Designing an antibody Fv against a DUF3606 protein

The target is a small DUF3606 domain-containing protein from Burkholderiales. Its binding site combines helical surfaces with adjoining loops and mixes charged and hydrophobic side chains. All structures and outcomes here are computed predictions, and none comes from an experiment.

Target sequence: MTQPRPGSEPSSRPALIDPYDEGDMRHWAEKLSVTVEQLREAVAQAGPRPEQVGEYLLRMRADDHRVP

Starting Fv: VH: EVQLLESGGGLVQPGGSLRLSCAASGFTLSNYSMSWVRQAPGKGLEWVSSIRAKSGSTYYADSVKGRFTISRDNSKNTLYLQMNSLRAEDTAVYYCARATIRPNELGYYMDVWGQGTTVTVSS VL: QAVLTQPASLSASPGASASLTCTLRSGIDVDFNIIYWYQQKPGSPPQYLLRYRTDSYKQQGSGVPSRFSGSKDASANAGILLISGLQSEDEADYYCMILHKDIYVFGGGTKLTVL

Predicted starting complex, target first:
Amino acid sequence: MTQPRPGSEPSSRPALIDPYDEGDMRHWAEKLSVTVEQLREAVAQAGPRPEQVGEYLLRMRADDHRVP
Amino acid sequence: EVQLLESGGGLVQPGGSLRLSCAASGFTLSNYSMSWVRQAPGKGLEWVSSIRAKSGSTYYADSVKGRFTISRDNSKNTLYLQMNSLRAEDTAVYYCARATIRPNELGYYMDVWGQGTTVTVSS
Amino acid sequence: QAVLTQPASLSASPGASASLTCTLRSGIDVDFNIIYWYQQKPGSPPQYLLRYRTDSYKQQGSGVPSRFSGSKDASANAGILLISGLQSEDEADYYCMILHKDIYVFGGGTKLTVL
């Protein structure tokens, strides 16, 4: 699947996470407060859109601690 | 009533060891993520270590990695922090805290804190 | 570079409002984080106040008055704790916290004085 690049039309389109660019992965992992390994799994499961990745990551953290 | 009670603090020389205990009552400790958080005199809160409920995975702040070990004993419903190779900068009140998440919510918060136990590392 | 930065102190009058900021390090995006807030009074352990991600994903701690609320200032990359109708009992230290790469990170704390 091809990732859109900055400056593509339309001009206001949000950037997508590029799972094949190690620098982009480190950048997004820092922005989202996760490890690169966690980000790689999230992009694989939820796709490259940052909002969907963020929601997936929050849900995964909740599931690890849901059981009282 | 849910409670946490720390013990095992005291005065110790640099290079020494202490084991802190945190006795839980009113809930099953192993069903929750548990943490140690410390506060040096006149300073802010510093997270030290956590153990996750399900996996039992352990996490440590860089400042204590390799020196401190978090563990639990389910039969005693008690959390531990083994502290080795103690340094002056480890002087603090040590709190244990329970982390939980409510159904239908995302994220964790430390909802129950103990009273703290004081560790002083000094000659 | 500290992950979270809070002003060391803040003063406000009884009945007024206080806005406590928690700024995330450049490179971390406040929009993708849940900001947790704790209150600590002298001689006591911290107590959980609330958490805020968005208006649709926020939670008030048990027994915490509604005059405590959370928000964000995205242009400042900061979480905000608003305390309205300040009372003398609100004089305390306030800490923000996030979960960063599987570990909890606290801010340095803000001492709120109610004069």
């Amino acid at each position: 699947m091809t990732q859109p690049r900055p400056g593509s039309e339309p001009s206001s389109r949000p950037a997508l996470i590029d799972p094949y660019d190690e620098g982009d992965m480190r950048h997004w992992a820092e922005k989202l407060s996760v490890t690169v390994e966690q980000l790689r799994e999230a992009v694989a499961q939820a796709g490259p859109r940052p909002e969907q990745v963020g929601e997936y990551l929050l849900r995964m953290r909740a599931d690890d601690h849901r059981v009282p | 009533e849910v409670q946490l009670l720390e013990s095992g603090g005291g005065l110790v020389q640099p290079g020494g060891s202490l084991r802190l205990s945190c006795a839980a009552s009113g809930f099953t400790l192993s069903n929750y993520s548990m943490s140690w958080v410390r506060q040096a005199p006149g300073k802010g809160l510093e997270w030290v270590s956590s153990i996750r409920a399900k996996s039992g995975s352990t996490y440590y702040a860089d400042s204590v990695k390799g020196r401190f070990t978090i563990s639990r004993d389910n039969s005693k419903n008690t959390l531990y922090l083994q502290m080795n190779s103690l340094r002056a900068e480890d002087t603090a009140v040590y709190y244990c805290a329970r982390a939980t998440i409510r159904p239908n919510e995302l994220g964790y918060y430390m909802d129950v804190w103990g009273q703290g136990t004081t560790v002083t590392v000094s000659s | 570079q500290a992950v979270l930065t809070q002003p060391a102190s803040l003063s406000a009058s009884p009945g007024a409002s206080a806005s406590l900021t928690c700024t995330l390090r450049s490179g971390i995006d406040v929009d993708f984080n849940i900001i947790y807030w704790y209150q600590q009074k002298p001689g006591s352990p911290p107590q959980y106040l609330l958490r805020y991600r968005t208006d649709s994903y926020k939670q008030q701690g048990s027994g915490v008055p509604s005059r405590f609320s959370g928000s964000k200032d995205a242009s400042a990359n900061a979480g905000i704790l608003l305390i309205s109708g300040l009372q003398s009992e609100d004089e305390a230290d306030y800490y923000c916290m996030i979960l960063h790469k599987d570990i909890y990170v606290f801010g340095g704390g803000t001492k709120l004085t109610v004069l």

Binder residues carry the prefix H: (heavy chain) or L: (light chain), and unprefixed residues belong to the target. Numbering is sequential along each chain. At the start, the light chain makes the steady contacts, with CDR-L1 and CDR-L3 gathered around target residues E30 to V34 and CDR-L2 facing E55 and L58. Each design is built from the best so far, called the current lead, and its changes carry forward only if it does better.

Design 1. L:N33Y with L:K101V is predicted to render the binder far less potent at binding the target. In the lead, L:N33 hydrogen-bonds to S33, while L:K101 forms a salt bridge with E30, bonds backbone to backbone with S33 and rests against V34. Losing the charge or crowding S33 may be responsible, but the variant cannot be placed reliably enough to tell.

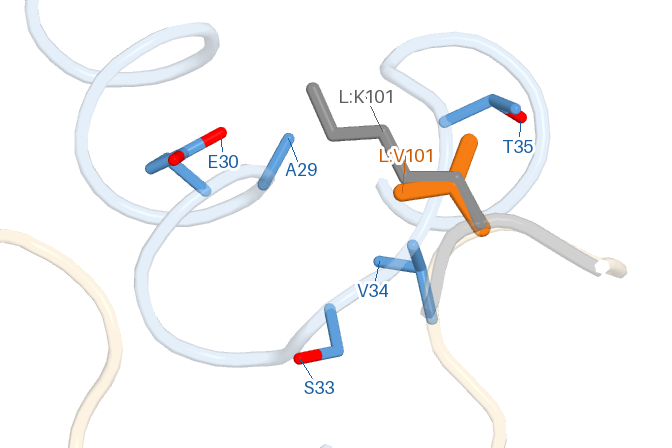
L:K101V near E30, S33 and V34, with the variant laid onto the earlier pose, the old side chain gray, the new one orange and target residues blue. Each close-up shows one of several predicted models, with close polar atoms joined by dashes; a bond that most other predictions lack is treated as absent in the text.

Design 2. Put simply, H:I101L with H:Y108D makes the modelled binder stick about as tightly as before. The pose shifts, and H:L101 lies against H65 and R66, where isoleucine only grazed A62. Position H:108 stays marginal, brushing D64 before and H65 after. The added packing brings no clear gain, so the starting design remains the lead.

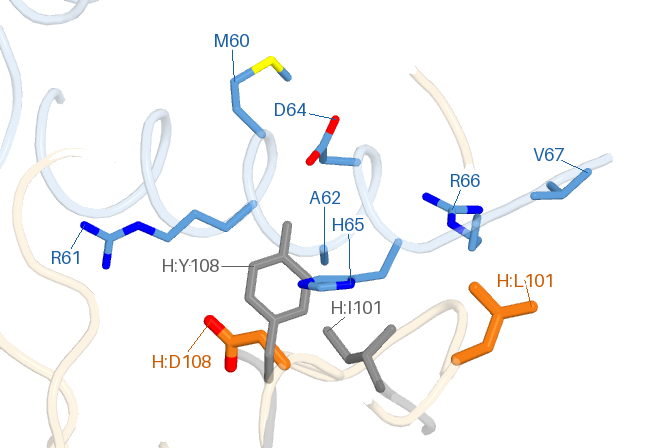
H:I101L and H:Y108D beside the target stretch from M60 to V67.

Design 3. The model suggests that L:D29P with L:D102E leaves affinity far lower than before. L:D29 holds K31 through packing, a salt bridge and a backbone hydrogen bond, and L:D102 hydrogen-bonds to Q38. No dependable pose emerges for the variant. Proline, which lacks both the charge and a backbone NH, is a plausible culprit, although the longer glutamate may contribute.

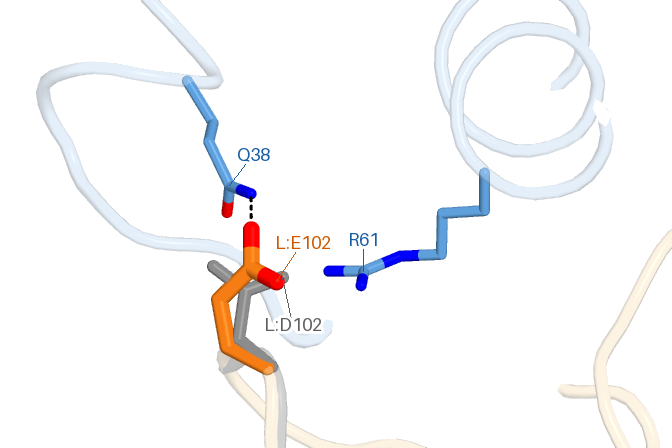
L:D102E with target residues Q38 and R61.

Design 4. H:A99I with L:G27Q, set against the current lead, gives stronger predicted binding. L:Q27 keeps glycine's backbone bond to K31 and takes over packing against E30 from L:I28. H:I99 just reaches H65, where alanine had no steady contact. As the pose shifts, H:S55 hydrogen-bonds to D64, and H:R102 and H:E105 gain backbone hydrogen bonds to R66. Recruiting the heavy chain plausibly explains the gain, and both changes carry forward.

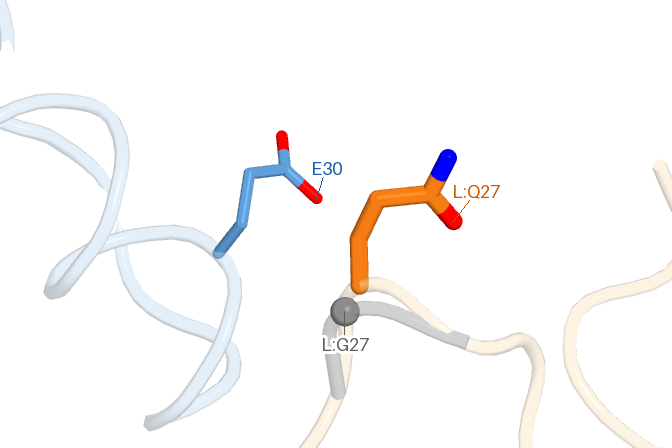
L:G27Q beside target residue E30.

Design 5. L:R53F with L:D102N is expected to render the binder less potent. Phenylalanine keeps the contact with L58 but gives up arginine's salt bridge to E55, while L:N102 still bonds to Q38. The pose moves, and H:R52, H:K54 and H:S55 release D64 as H:Y108 picks it up. Either the lost salt bridge or this rearrangement could account for the decline.

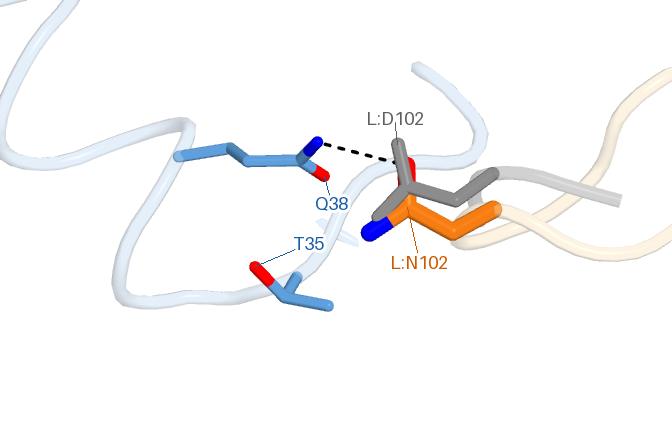
L:D102N with target residues T35 and Q38.

Design 6. In short, H:A53E with L:L99Q makes the binder stick less tightly in the prediction. Both positions move from glancing contact to packing, H:E53 against R66 and L:Q99 against R61. However, H:R102 and H:E105 lose their backbone hydrogen bonds to R66, which may outweigh that packing. A negative charge near D64 could also be unwelcome.

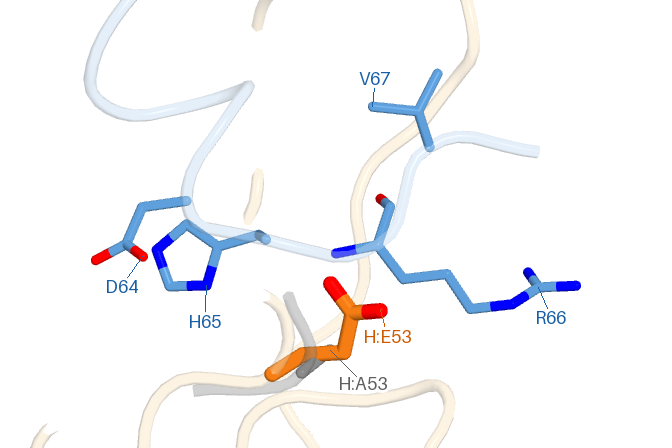
H:A53E among D64, H65, R66 and V67.

Design 7. The model suggests that H:S55R with L:F32L leaves affinity lower than before. H:R55 turns a hydrogen bond with D64 into a salt bridge. L:L32 still touches W28 and L32 but exchanges P50 for K31. The broad phenylalanine ring may fill this hydrophobic patch better, and a new salt bridge need not repay the cost of stripping water from its charges.

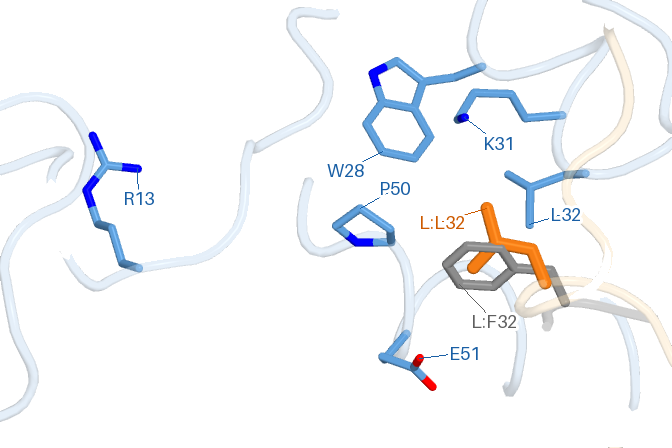
L:F32L near W28, K31, L32 and P50.

Design 8. H:A53Y with L:L99Q comes out roughly equivalent to the current lead in computed binding. Tyrosine reaches R66 and P68, L:Q99 meets R61, and H:Y32 gains V67. Meanwhile H:Y108 leaves R61, and S33 loses its bond to L:N33 and its packing with L:H100. This design differs from design 6 only at H:53, so tyrosine is favored over glutamate there. Design 4 remains the lead.

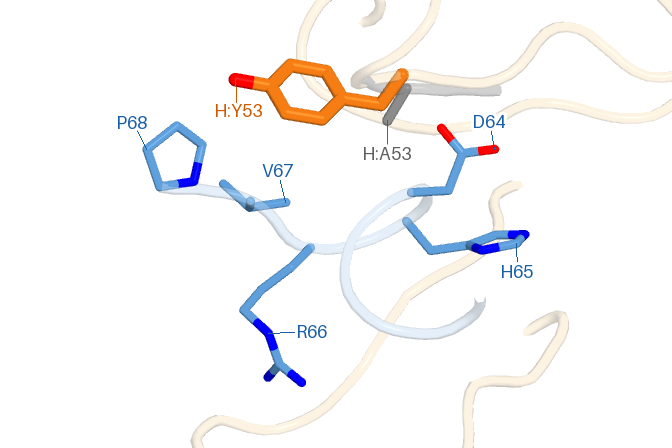
H:A53Y beside the target stretch from D64 to P68.

Design 9. L:I28R with L:D29Q is predicted to render the binder far less potent. L:I28 only skims E30, K31 and S33, whereas L:D29 grips K31, and the variant's placement is too uncertain to assign contacts. Removing an acid and adding a base beside that lysine may turn attraction into repulsion. As in design 3, though, L:D29 is not changed alone.

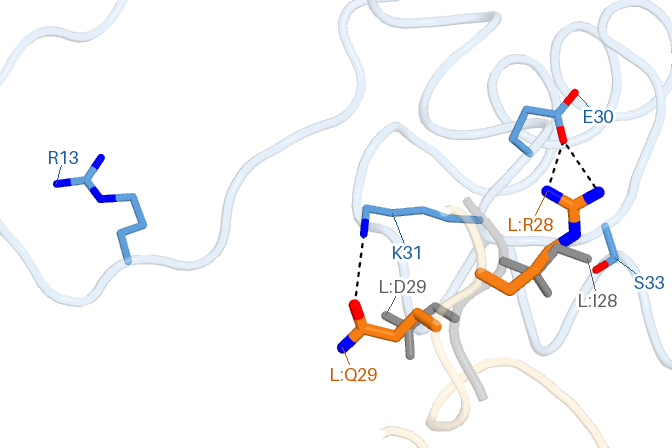
L:I28R and L:D29Q with R13, E30, K31 and S33.

Design 10. Put simply, H:Y108R with L:I28P makes the modelled binder stick much less tightly. Tyrosine lay across R61, A62 and H65. Arginine instead forms a salt bridge with D64, while H:R52 and H:K54 lose their packing there. L:P28 makes the same faint contacts as isoleucine. Arginine may compete with CDR-H2 for D64, or proline may strain CDR-L1.

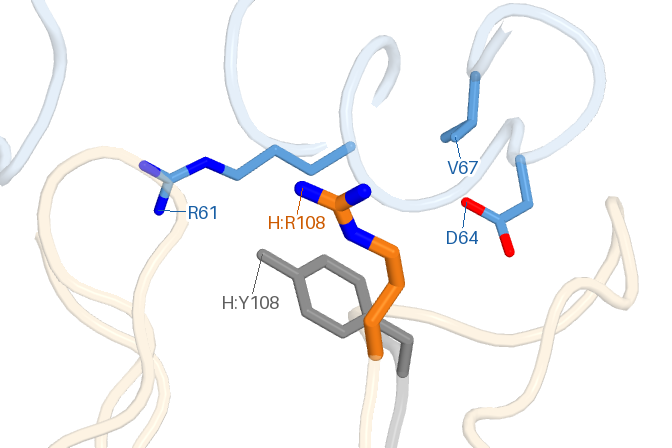
H:Y108R near R61, D64 and V67, with the old binder laid onto the new pose.

Design 11. The model suggests that H:L106V with L:N33S leaves affinity about where it was. Valine keeps L58 and R59 and adds A62, while the shorter L:S33 loses the hydrogen bond to the target's S33. Elsewhere, L:L99 gains a backbone bond to S33 and L:R25 loses its salt bridge with E30. The gains and losses appear to cancel, and neither change is kept.

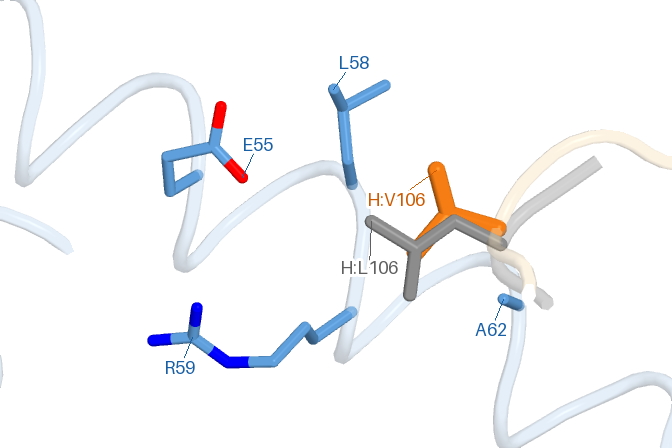
H:L106V with E55, L58, R59 and A62.

Design 12. H:A53V with L:R53Y, compared with the current lead, gives stronger predicted binding. Valine settles against H65 and R66, where alanine hardly reached the target, and H:N31 gains contact with V67. L:Y53 keeps L58 without the E55 salt bridge, so that bridge seems dispensable here. A closer fit at the target's C-terminal end may explain the gain, though either change could contribute. Both carry forward.

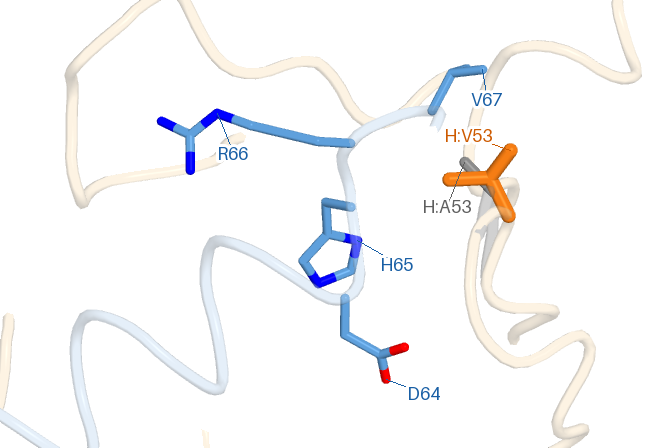
H:A53V among D64, H65, R66 and V67.

Design 13. H:I101V with L:N33H is expected to render the binder more potent. Histidine gives up asparagine's bond to the K31 backbone, keeps the one to S33, and lays its ring against L32 and S33. H:V101 retains H65 and R66 but releases A62, and CDR-H2 sheds some contact with D64 and R66. The ring's packing may outweigh these losses. Both changes enter the lead.

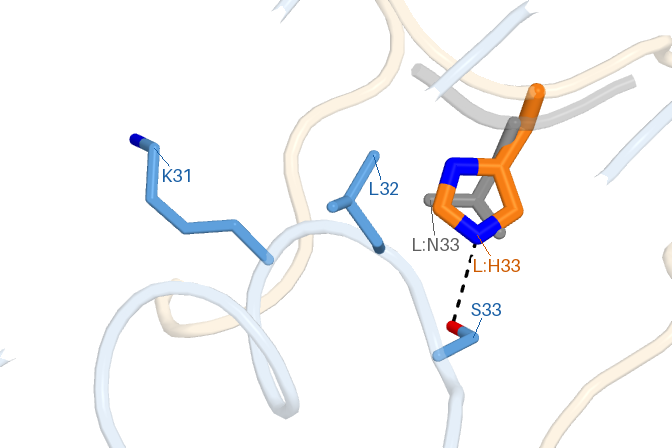
L:N33H beside K31, L32 and S33.

Design 14. In short, H:E105D with H:L106P makes the modelled binder stick much as before. H:D105 preserves the backbone hydrogen bond to R66, which probably depends little on side-chain length. Proline holds on to L58 while losing leucine's contact with R59. The lead is unchanged.

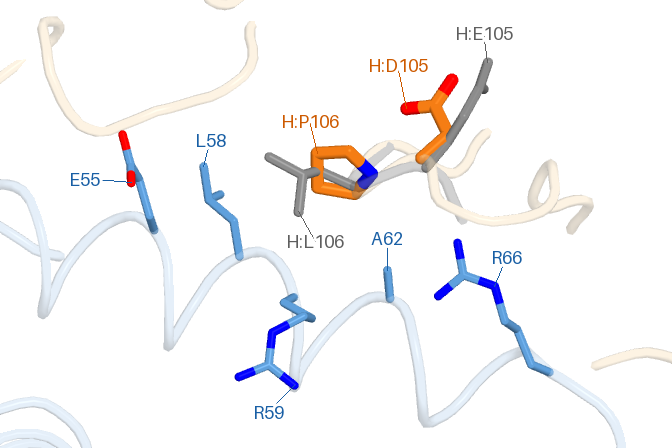
H:L106P and H:E105D near L58, R59, A62 and R66.

Design 15. The model suggests that H:P103L with L:Y53D leaves affinity far lower than before. L:Y53 rested on L58 and H:P103 grazed R66, but neither replacement makes a steady contact. Renewed CDR-H2 contacts with D64 and R66 do not compensate. A short, charged aspartate is probably a poor partner for L58, and removing proline may loosen CDR-H3.

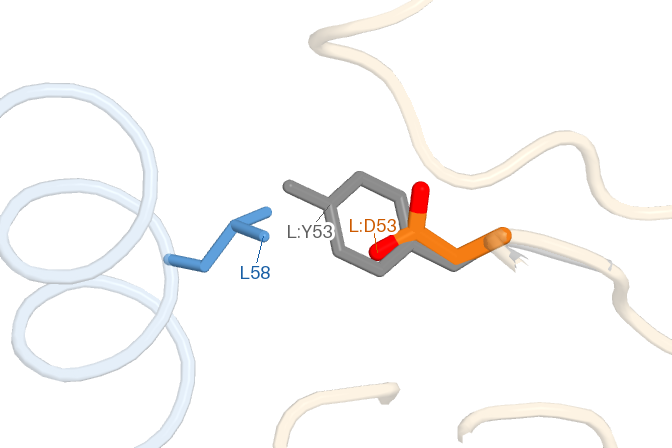
L:Y53D near L58, with the old binder laid onto the new pose.

The best design overall is design 13, which carries H:A53V, H:A99I, H:I101V, L:G27Q, L:N33H and L:R53Y. It is predicted to bind far better than the starting Fv, with a confidently modelled interface.

Final Fv: VH: EVQLLESGGGLVQPGGSLRLSCAASGFTLSNYSMSWVRQAPGKGLEWVSSIRVKSGSTYYADSVKGRFTISRDNSKNTLYLQMNSLRAEDTAVYYCARITVRPNELGYYMDVWGQGTTVTVSS VL: QAVLTQPASLSASPGASASLTCTLRSQIDVDFHIIYWYQQKPGSPPQYLLRYYTDSYKQQGSGVPSRFSGSKDASANAGILLISGLQSEDEADYYCMILHKDIYVFGGGTKLTVL

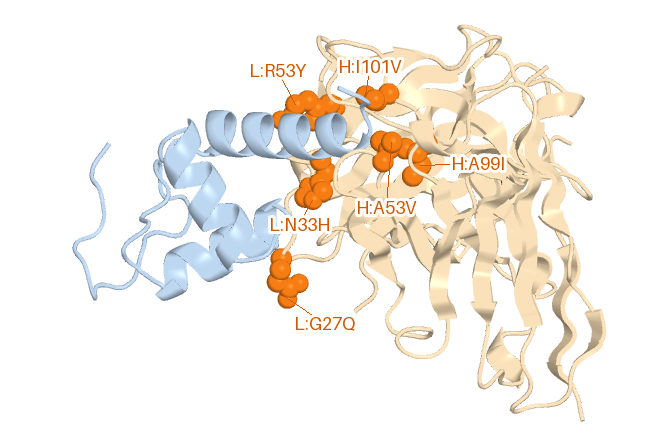
The whole final complex, with the target pale blue, the binder pale orange and side chains that differ from the start as orange spheres.

The predictions favor a binder that holds both the E30 to V34 stretch and the L58 to V67 stretch. Because the changes come in pairs, most preferences at single positions are inferences.

On the first stretch, the favored side chains are an acid at L:29 for K31, an aromatic ring at L:32 for W28, L32 and P50, glutamine at L:27 against E30, and histidine at L:33 to pack and hydrogen-bond at S33. Backbone bonds from L:Q27, L:D29 and L:K101 support this grip, and L:D102 extends it to Q38.

On the second, the predictions favor tyrosine at L:53 against L58, branched hydrophobic residues at H:53, H:99 and H:101 around H65, and H:Y108 across R61, A62 and H65. H:R52 supplies a positive partner for D64, and CDR-H3 holds R66 through backbone hydrogen bonds.

They argue against disturbing L:I28, L:D29 or L:K101, placing an acid at H:53 or L:53, and giving up established packing for a new salt bridge to D64.